Substitutions in a minibinder for Immunity protein 53

The target is the bacterial Immunity protein 53: MNKKWETYNPQWIVDIAKEQIPDKPEIIAALSKCIKAKIESRAYIYFVNGDNPNEPNSEWQFEENIMLEDKKNGTIVLDVLKENKIGGVEFLKYLK

The starting design is a minibinder of 69 residues: SDKIKFKMVGRVELRNIVEDALLNGEDPAEAADEIMSKYELTPDEFKENRSRVKVLTKKLKKEIAKAAQ

In silico complex, binder last:
């Protein structure tokens, strides 16, 4: 079944980022803009097209990972891209 | 060459590599580098995989220490 881009509410991630990385306001602002998502699986949500990752014309230009802890979802990892974009979020508890 | 889709398959594989290395008293970064050499990774893709290994190492060290209590 083909996954599709759909409306998404990022507030739950924004809230935990405000608590855990208040020193990174640019990341928090970028998270608040993640209002369209492609839910690839229960372990991964894309906010940016991940095709052809890190190639010259790709939207996916990796910069860093950031770990956050959520009471409901456990450890999540933000894939931060260049130019203050959030590529996606990974739910580590489902990587089995 | 067939390139494995890095974001999904590589991450699960990297987690298993890191966990096995930690349980065997080995260096997770070295174990991961050995496996990643089998892929045709650009420098940025290598950087991304190395960053993931650091995240997984930190997470799994906590889980293993907790399970040993």
């Amino acid at each position: 079944m083909n996954k599709k881009w759909e409306t998404y509410n990022p507030q739950w991630i924004v809230d935990i980022a405000k608590e855990q990385i208040p020193d990174k306001p640019e990341i928090i602002a970028a998270l608040s803009k993640c209002i369209k998502a492609k839910i690839e699986s229960r372990a991964y949500i894309y906010f940016v097209n991940g095709d052809n990752p890190n190639e010259p014309n790709s939207e996916w230009q990796f910069e860093e990972n950031i770990m956050l802890e959520d009471k409901k979802n456990g450890t999540i990892v933000l894939d931060v891209l260049k130019e203050n974009k959030i590529g996606g979020v990974e739910f580590l508890k489902y990587l089995k | 060459s067939d390139k494995i889709k890095f974001k999904m398959v590589g991450r699960v594989e990297l987690r298993n590599i890191v966990e096995d290395a930690l349980l065997n008293g080995e260096d997770p970064a070295e174990a991961a580098d050995e496996i990643m050499s089998k892929y045709e990774l650009t420098p940025d893709e290598f950087k991304e995989n190395r960053s993931r290994v650091k995240v997984l190492t930190k997470k799994l060290k906590k889980e293993i220490a907790k399970a040993a209590q």

Every structure here is predicted, and every effect on binding is computed from those structures rather than measured.

1. What does R11L, in the binder's first helix, do to the starting design? Predicted binding is weaker. R11 rests against the target's Y44 and forms a salt bridge with its E90, whereas with leucine the binder cannot be placed reliably on the target. Losing the charge pair is a likely cause, though there are no dependable new contacts to examine. The starting design stays.

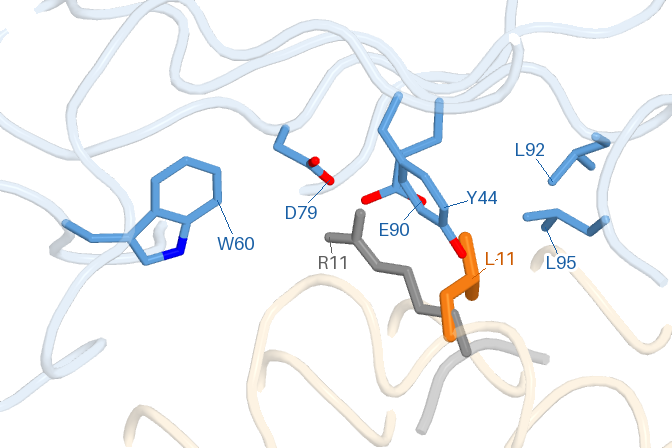
R11L is shown among target residues Y44, W60, D79, E90, L92 and L95, with the old side chain gray, the new one orange and the target's residues blue. Here and below, any dashes link polar atoms that lie close in one sampled model; the text counts only contacts that most of the models share.

2. How does the design fare with D44N, in the third helix? It is far superior by the score and becomes the best design so far. The aspartate has no steady partner, but the asparagine lies against the target's N54 and hydrogen-bonds to its Q61. The pose shifts, and the binder gains contacts elsewhere: V12 meets the target's K96, R15 hydrogen-bonds to the backbone of L95, and K47 meets F62. A neutral amide that can donate a hydrogen bond probably lets this helix settle where a carboxylate does not.

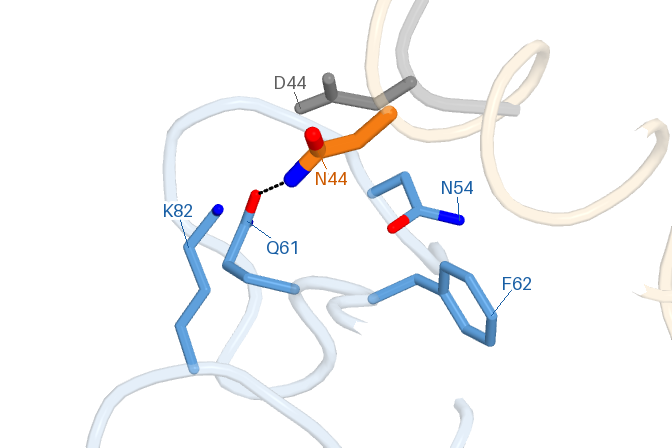
D44N is shown with the target's N54, Q61, F62 and K82.

3. What follows from V55Y, farther along the third helix? Predicted binding is far weaker than for the best design so far, and valine stays. V55 nestles among the target's strand residues N65, M67 and V77. With tyrosine the binder takes a different pose, in which the ring touches the target's L95 instead. The original site seems to have too little room for so large a side chain.

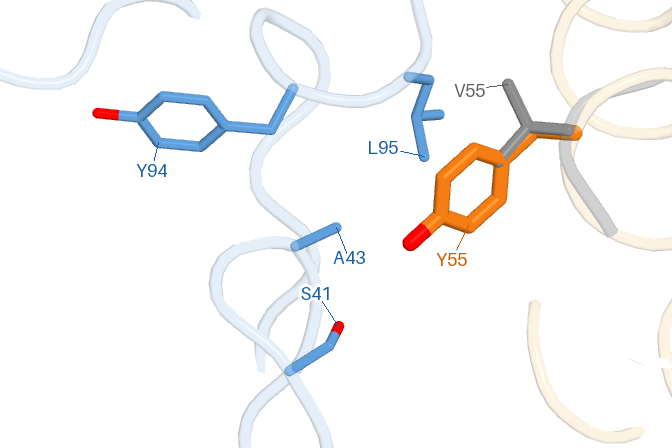
V55Y is shown with the target's S41, A43, Y94 and L95, the old binder laid onto the new pose.

4. What happens with E48V/V55M, both in the third helix? This design is far inferior by the score and is set aside. E48 hydrogen-bonds to the target's N54 and W60 and leans on its F62. In the different pose that results, V48 touches the target's L92, and M55 leaves the N65, M67 and V77 patch for L95. Lost hydrogen bonds, a longer side chain at position 55, or both could be responsible.

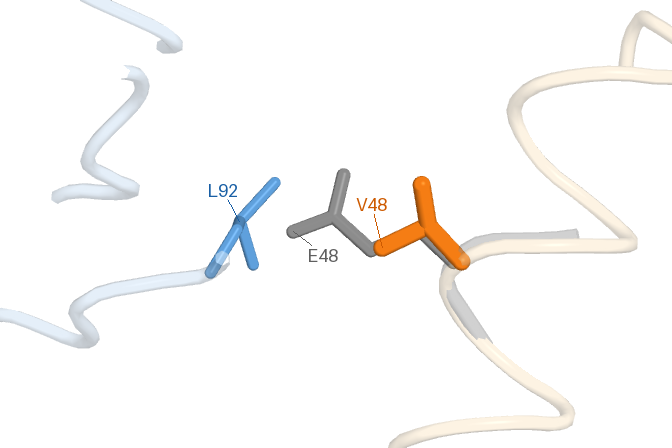
E48V is shown with the target's L92, the old binder laid onto the new pose.

5. Where does R11M leave predicted binding? It is weaker, so arginine remains. In the best design so far, R11 lies on the target's Y44 and forms salt bridges with its D79 and E90. Methionine touches the target's L95 instead, the pose shifts, and the binder loses the contacts of V12 with K96 and of R15 with L95. A long, flexible side chain apparently cannot do this job without the positive charge.

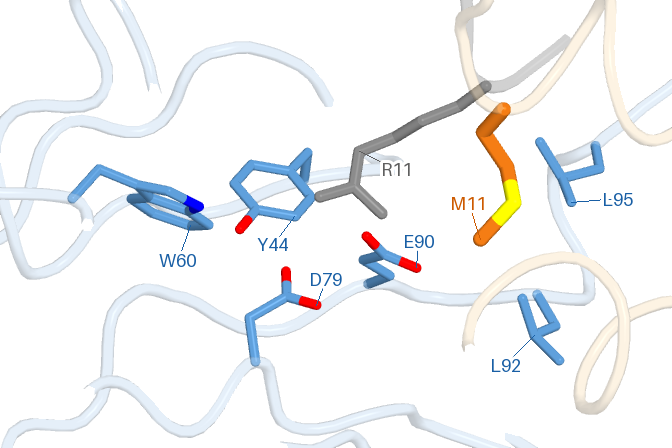
R11M appears beside the target's Y44, W60, D79, E90, L92 and L95.

6. And what of a polar residue there, with R11N? The design is far inferior by the score and is dropped. Asparagine hydrogen-bonds to the target's E90 and touches its L95, but cannot form salt bridges. Elsewhere the binder's R15 loses its hydrogen bond to L95, its K59 parts from T75, and its E45 comes near the like-charged E55 of the target. Arginine's reach and charge together seem to steady contacts well beyond its own.

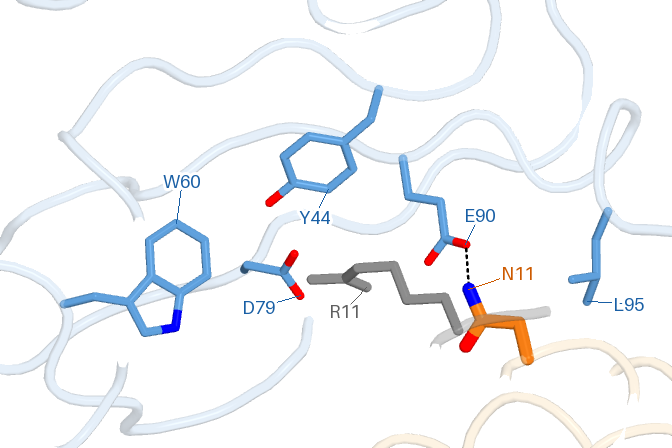
R11N is drawn with the target's Y44, W60, D79, E90 and L95.

7. How does V12Q/E45L, spanning the first and third helices, compare? Predicted binding is weaker, and neither substitution is kept. V12 sits against the target's L95 and K96, which glutamine only grazes, while L45 touches the target's N54 just as glutamate does. The visible loss is therefore at position 12, where a small nonpolar side chain may fit more snugly, but the pair cannot be separated.

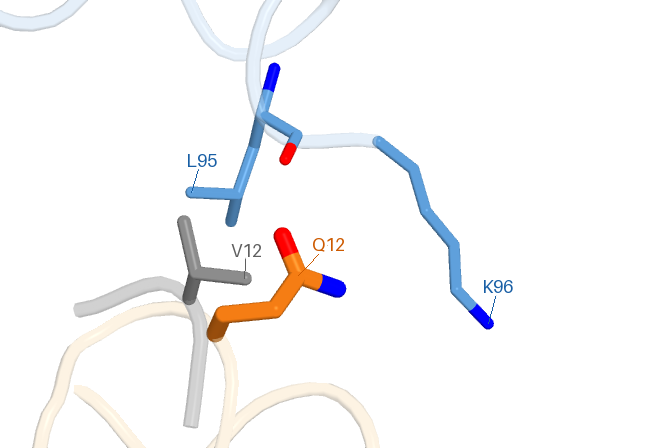
V12Q is shown next to the target's L95 and K96.

8. What is the effect of K59Y, in the third helix? Predicted binding is stronger, making this the best design so far. Lysine hydrogen-bonds to the target's T75 and lies against both T75 and L92. Tyrosine gives up the hydrogen bond and keeps the same neighbours. Its broad ring plausibly covers their nonpolar surfaces more fully than a thin, mobile lysine can.

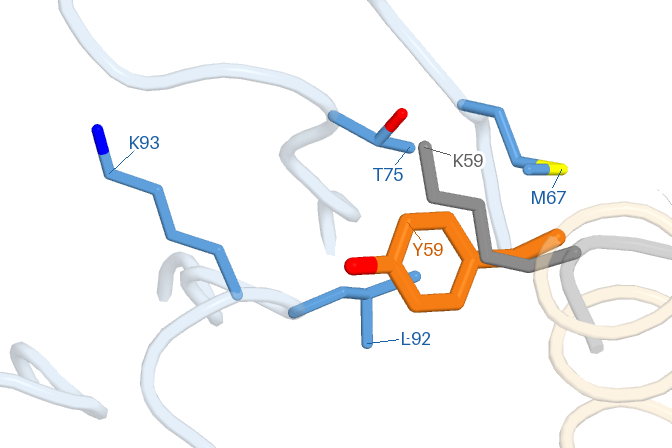
K59Y appears with the target's M67, T75, L92 and K93.

9. What comes of R15Y/I64M, in the first and third helices? The design is about level by the score, so neither is carried forward. Y15 lies along the target's L95 and K96 but lacks arginine's hydrogen bond to the L95 backbone, and position 64 has no steady contact in either form. The binder gains a salt bridge from E19 to K96 and a hydrogen bond from K62 to T75, while its V12 loses touch with K96. These gains and losses may simply cancel.

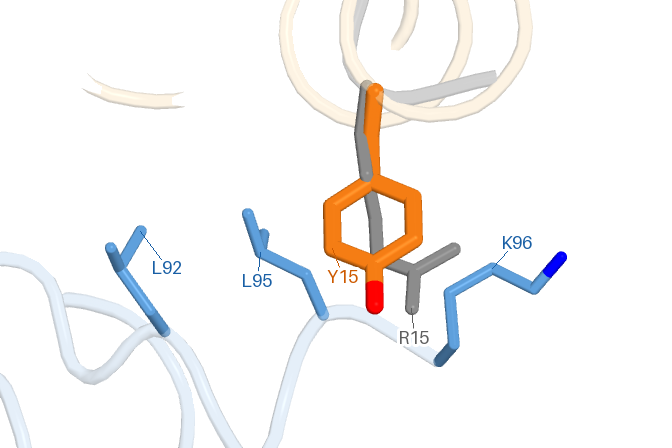
R15Y is drawn beside the target's L92, L95 and K96.

10. How does the design respond to F6G/E45Q, in an early loop and the third helix? It is superior by the score, and both substitutions join the best design so far. F6 has no steady contact, and glycine only brushes the target's E55. Q45 keeps glutamate's contact with the target's N54 and adds hydrogen bonds to E55 and the backbone of P53. An amide can donate to these acceptors where a carboxylate cannot, which offers an explanation, although neither substitution is tested alone.

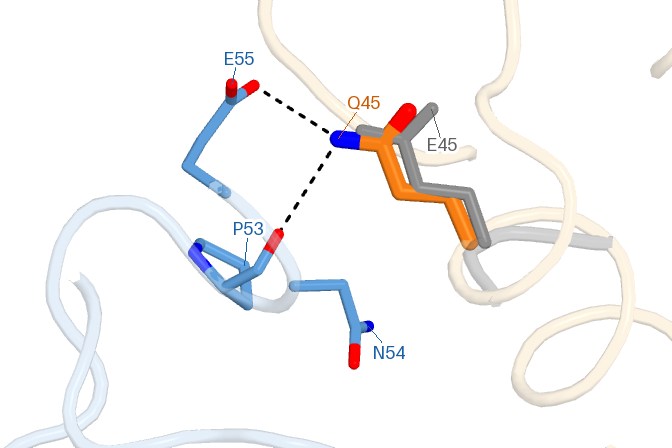
E45Q is shown with the target's P53, N54 and E55.

11. What does S51I, in the third helix, change? Predicted binding is essentially unchanged, and serine stays. S51 touches the target's F62 and hydrogen-bonds to its N65, while isoleucine simply rests against both. The binder gains a contact from R11 to L95 and a salt bridge from R52 to D79, but loses the packing of K47 against E63 and of K58 against M67. The exchange looks roughly even.

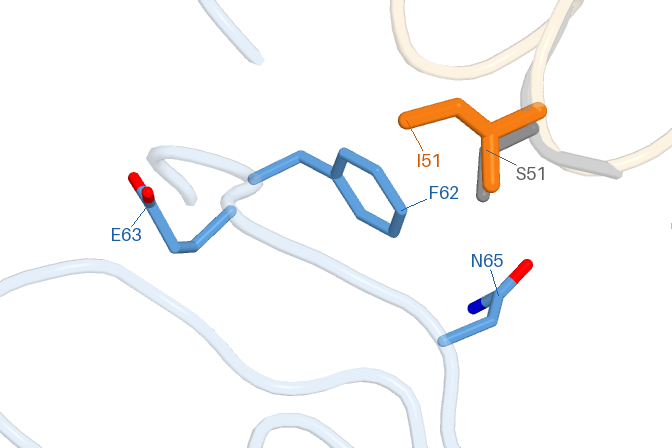
S51I appears among the target's F62, E63 and N65.

12. Where does K47T, a helical turn earlier, rank? It comes out about equal by the score and is not adopted. K47 lies across the target's F62 and E63, forming a salt bridge with E63 and a hydrogen bond to its backbone. Threonine keeps only the contact with F62. The contacts do not explain why this loss costs so little, though exposed salt bridges often contribute less than their appearance suggests.

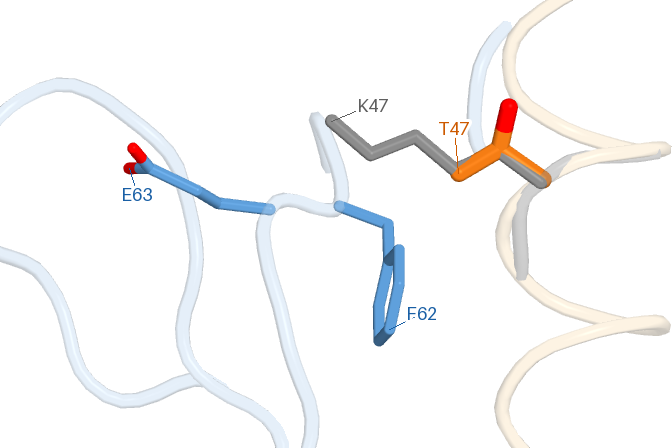
K47T is drawn with the target's F62 and E63.

13. What happens when the third helix carries Q45E/E48D? Predicted binding is weaker, and the pair is discarded. E45 still touches the target's N54, but loses glutamine's hydrogen bonds to P53 and E55 and puts a negative charge near E55. The shorter D48 keeps the target's N54 and F62 but no longer bonds to W60, and the binder's R11 loses its hydrogen bond to Y44. Charge repulsion and reduced reach could each play a part.

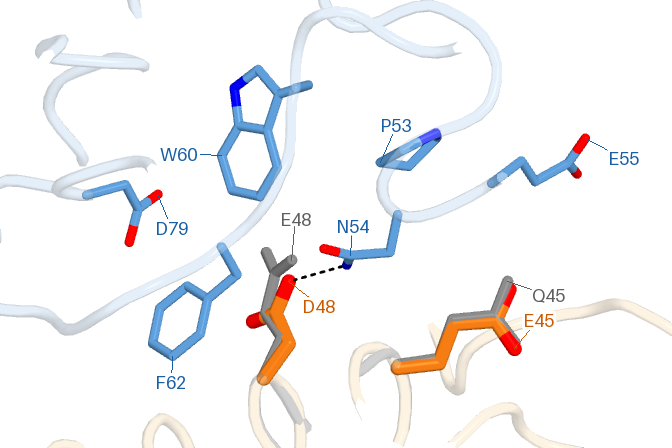
Q45E and E48D are shown with the target's P53, N54, E55, W60, F62 and D79.

14. How does the single substitution E48W perform? By the score it is inferior, so glutamate is retained. Tryptophan lies against the target's P53, W60 and F62 but makes neither of glutamate's hydrogen bonds, to N54 or W60. The binder's K47 also loses its packing and backbone hydrogen bond with the target's E63. Extra aromatic surface apparently does not repay the lost polar contacts.

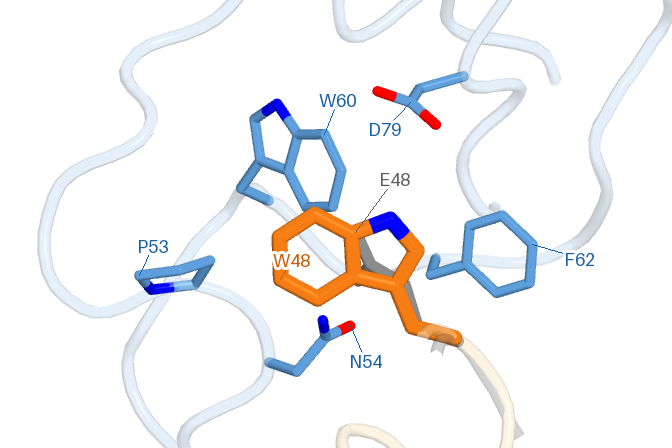
E48W appears beside the target's P53, N54, W60, F62 and D79.

15. What about F46I, also in the third helix? Predicted binding stays about the same, and the best design so far keeps phenylalanine. Neither side chain has a steady contact with the target. Neighbours in a helix point in different directions, so a position flanked by interface residues can have little part in the interface itself.

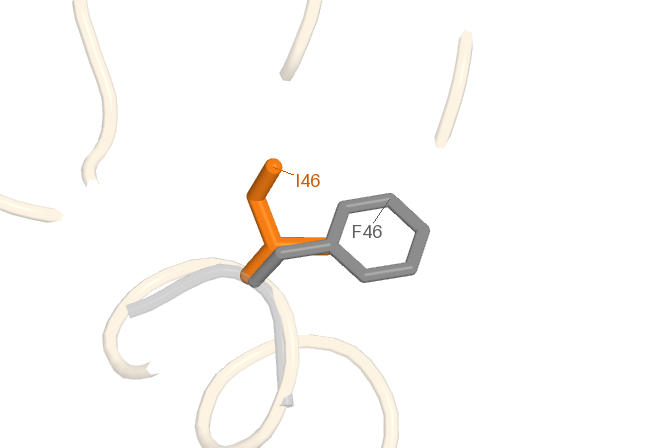
F46I is shown with no target residue close enough to be drawn.

16. What results from E48L, in the same helix? Predicted binding is weaker, and the substitution is not kept. Leucine touches the target's W60 and F62 but cannot hydrogen-bond to N54 or W60, and the binder's M8 loses contact with the target's P53. Glutamate's hydrogen bonds thus seem worth more than relief from the nearby negative charge of the target's D79.

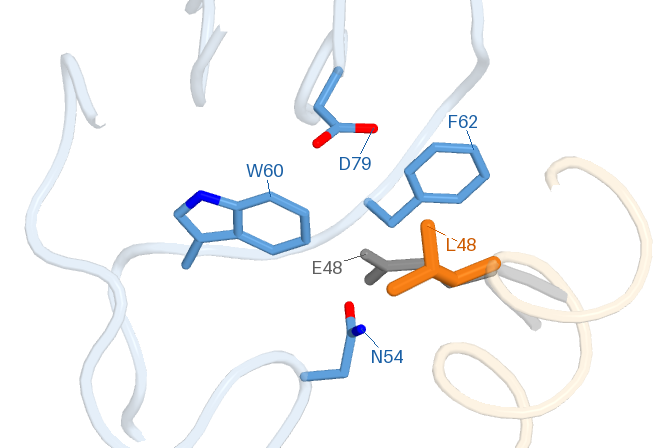
E48L is drawn with the target's N54, W60, F62 and D79.

The best design overall is design 10, which carries F6G/D44N/E45Q/K59Y and has far stronger predicted binding than the start: SDKIKGKMVGRVELRNIVEDALLNGEDPAEAADEIMSKYELTPNQFKENRSRVKVLTKYLKKEIAKAAQ

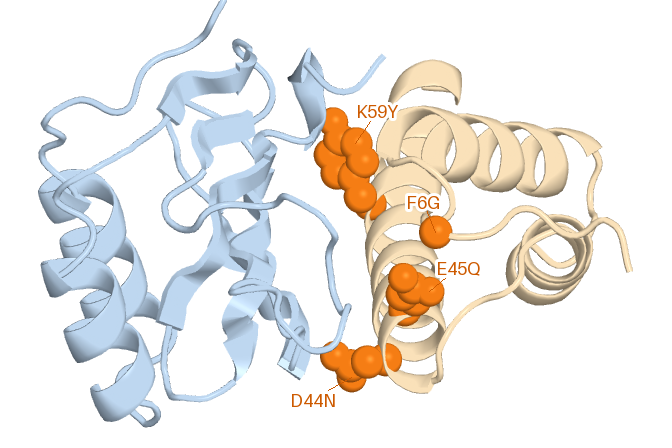
The whole final complex is shown with the target pale blue, the binder pale orange and the side chains that differ from the start as orange spheres.

What, then, does this target want from a binder? On the binder's first helix, the predictions favor arginine at position 11, lying on the target's Y44 and pairing with D79 and E90. Leucine, methionine and asparagine all fall short there. Nearby, V12 and R15 hold the end of the target's chain at K96 and L95.

On the third helix, the predictions favor hydrogen-bonding side chains facing the target's loop from P53 to F62: asparagine at 44, glutamate at 48 and probably glutamine at 45, whose evidence comes only from paired substitutions. Farther along, they favor a compact valine at 55 against the target's N65, M67 and V77, and an aromatic tyrosine at 59 over its T75 and L92. Binder positions 46, 47 and 51 tolerate the alternatives tried, without gain.

The changes to avoid, as modelled, are removing the positive charge at 11, placing an acid at 44 or probably at 45, trading the hydrogen bonds at 48 for nonpolar surface, and crowding position 55 with a large side chain.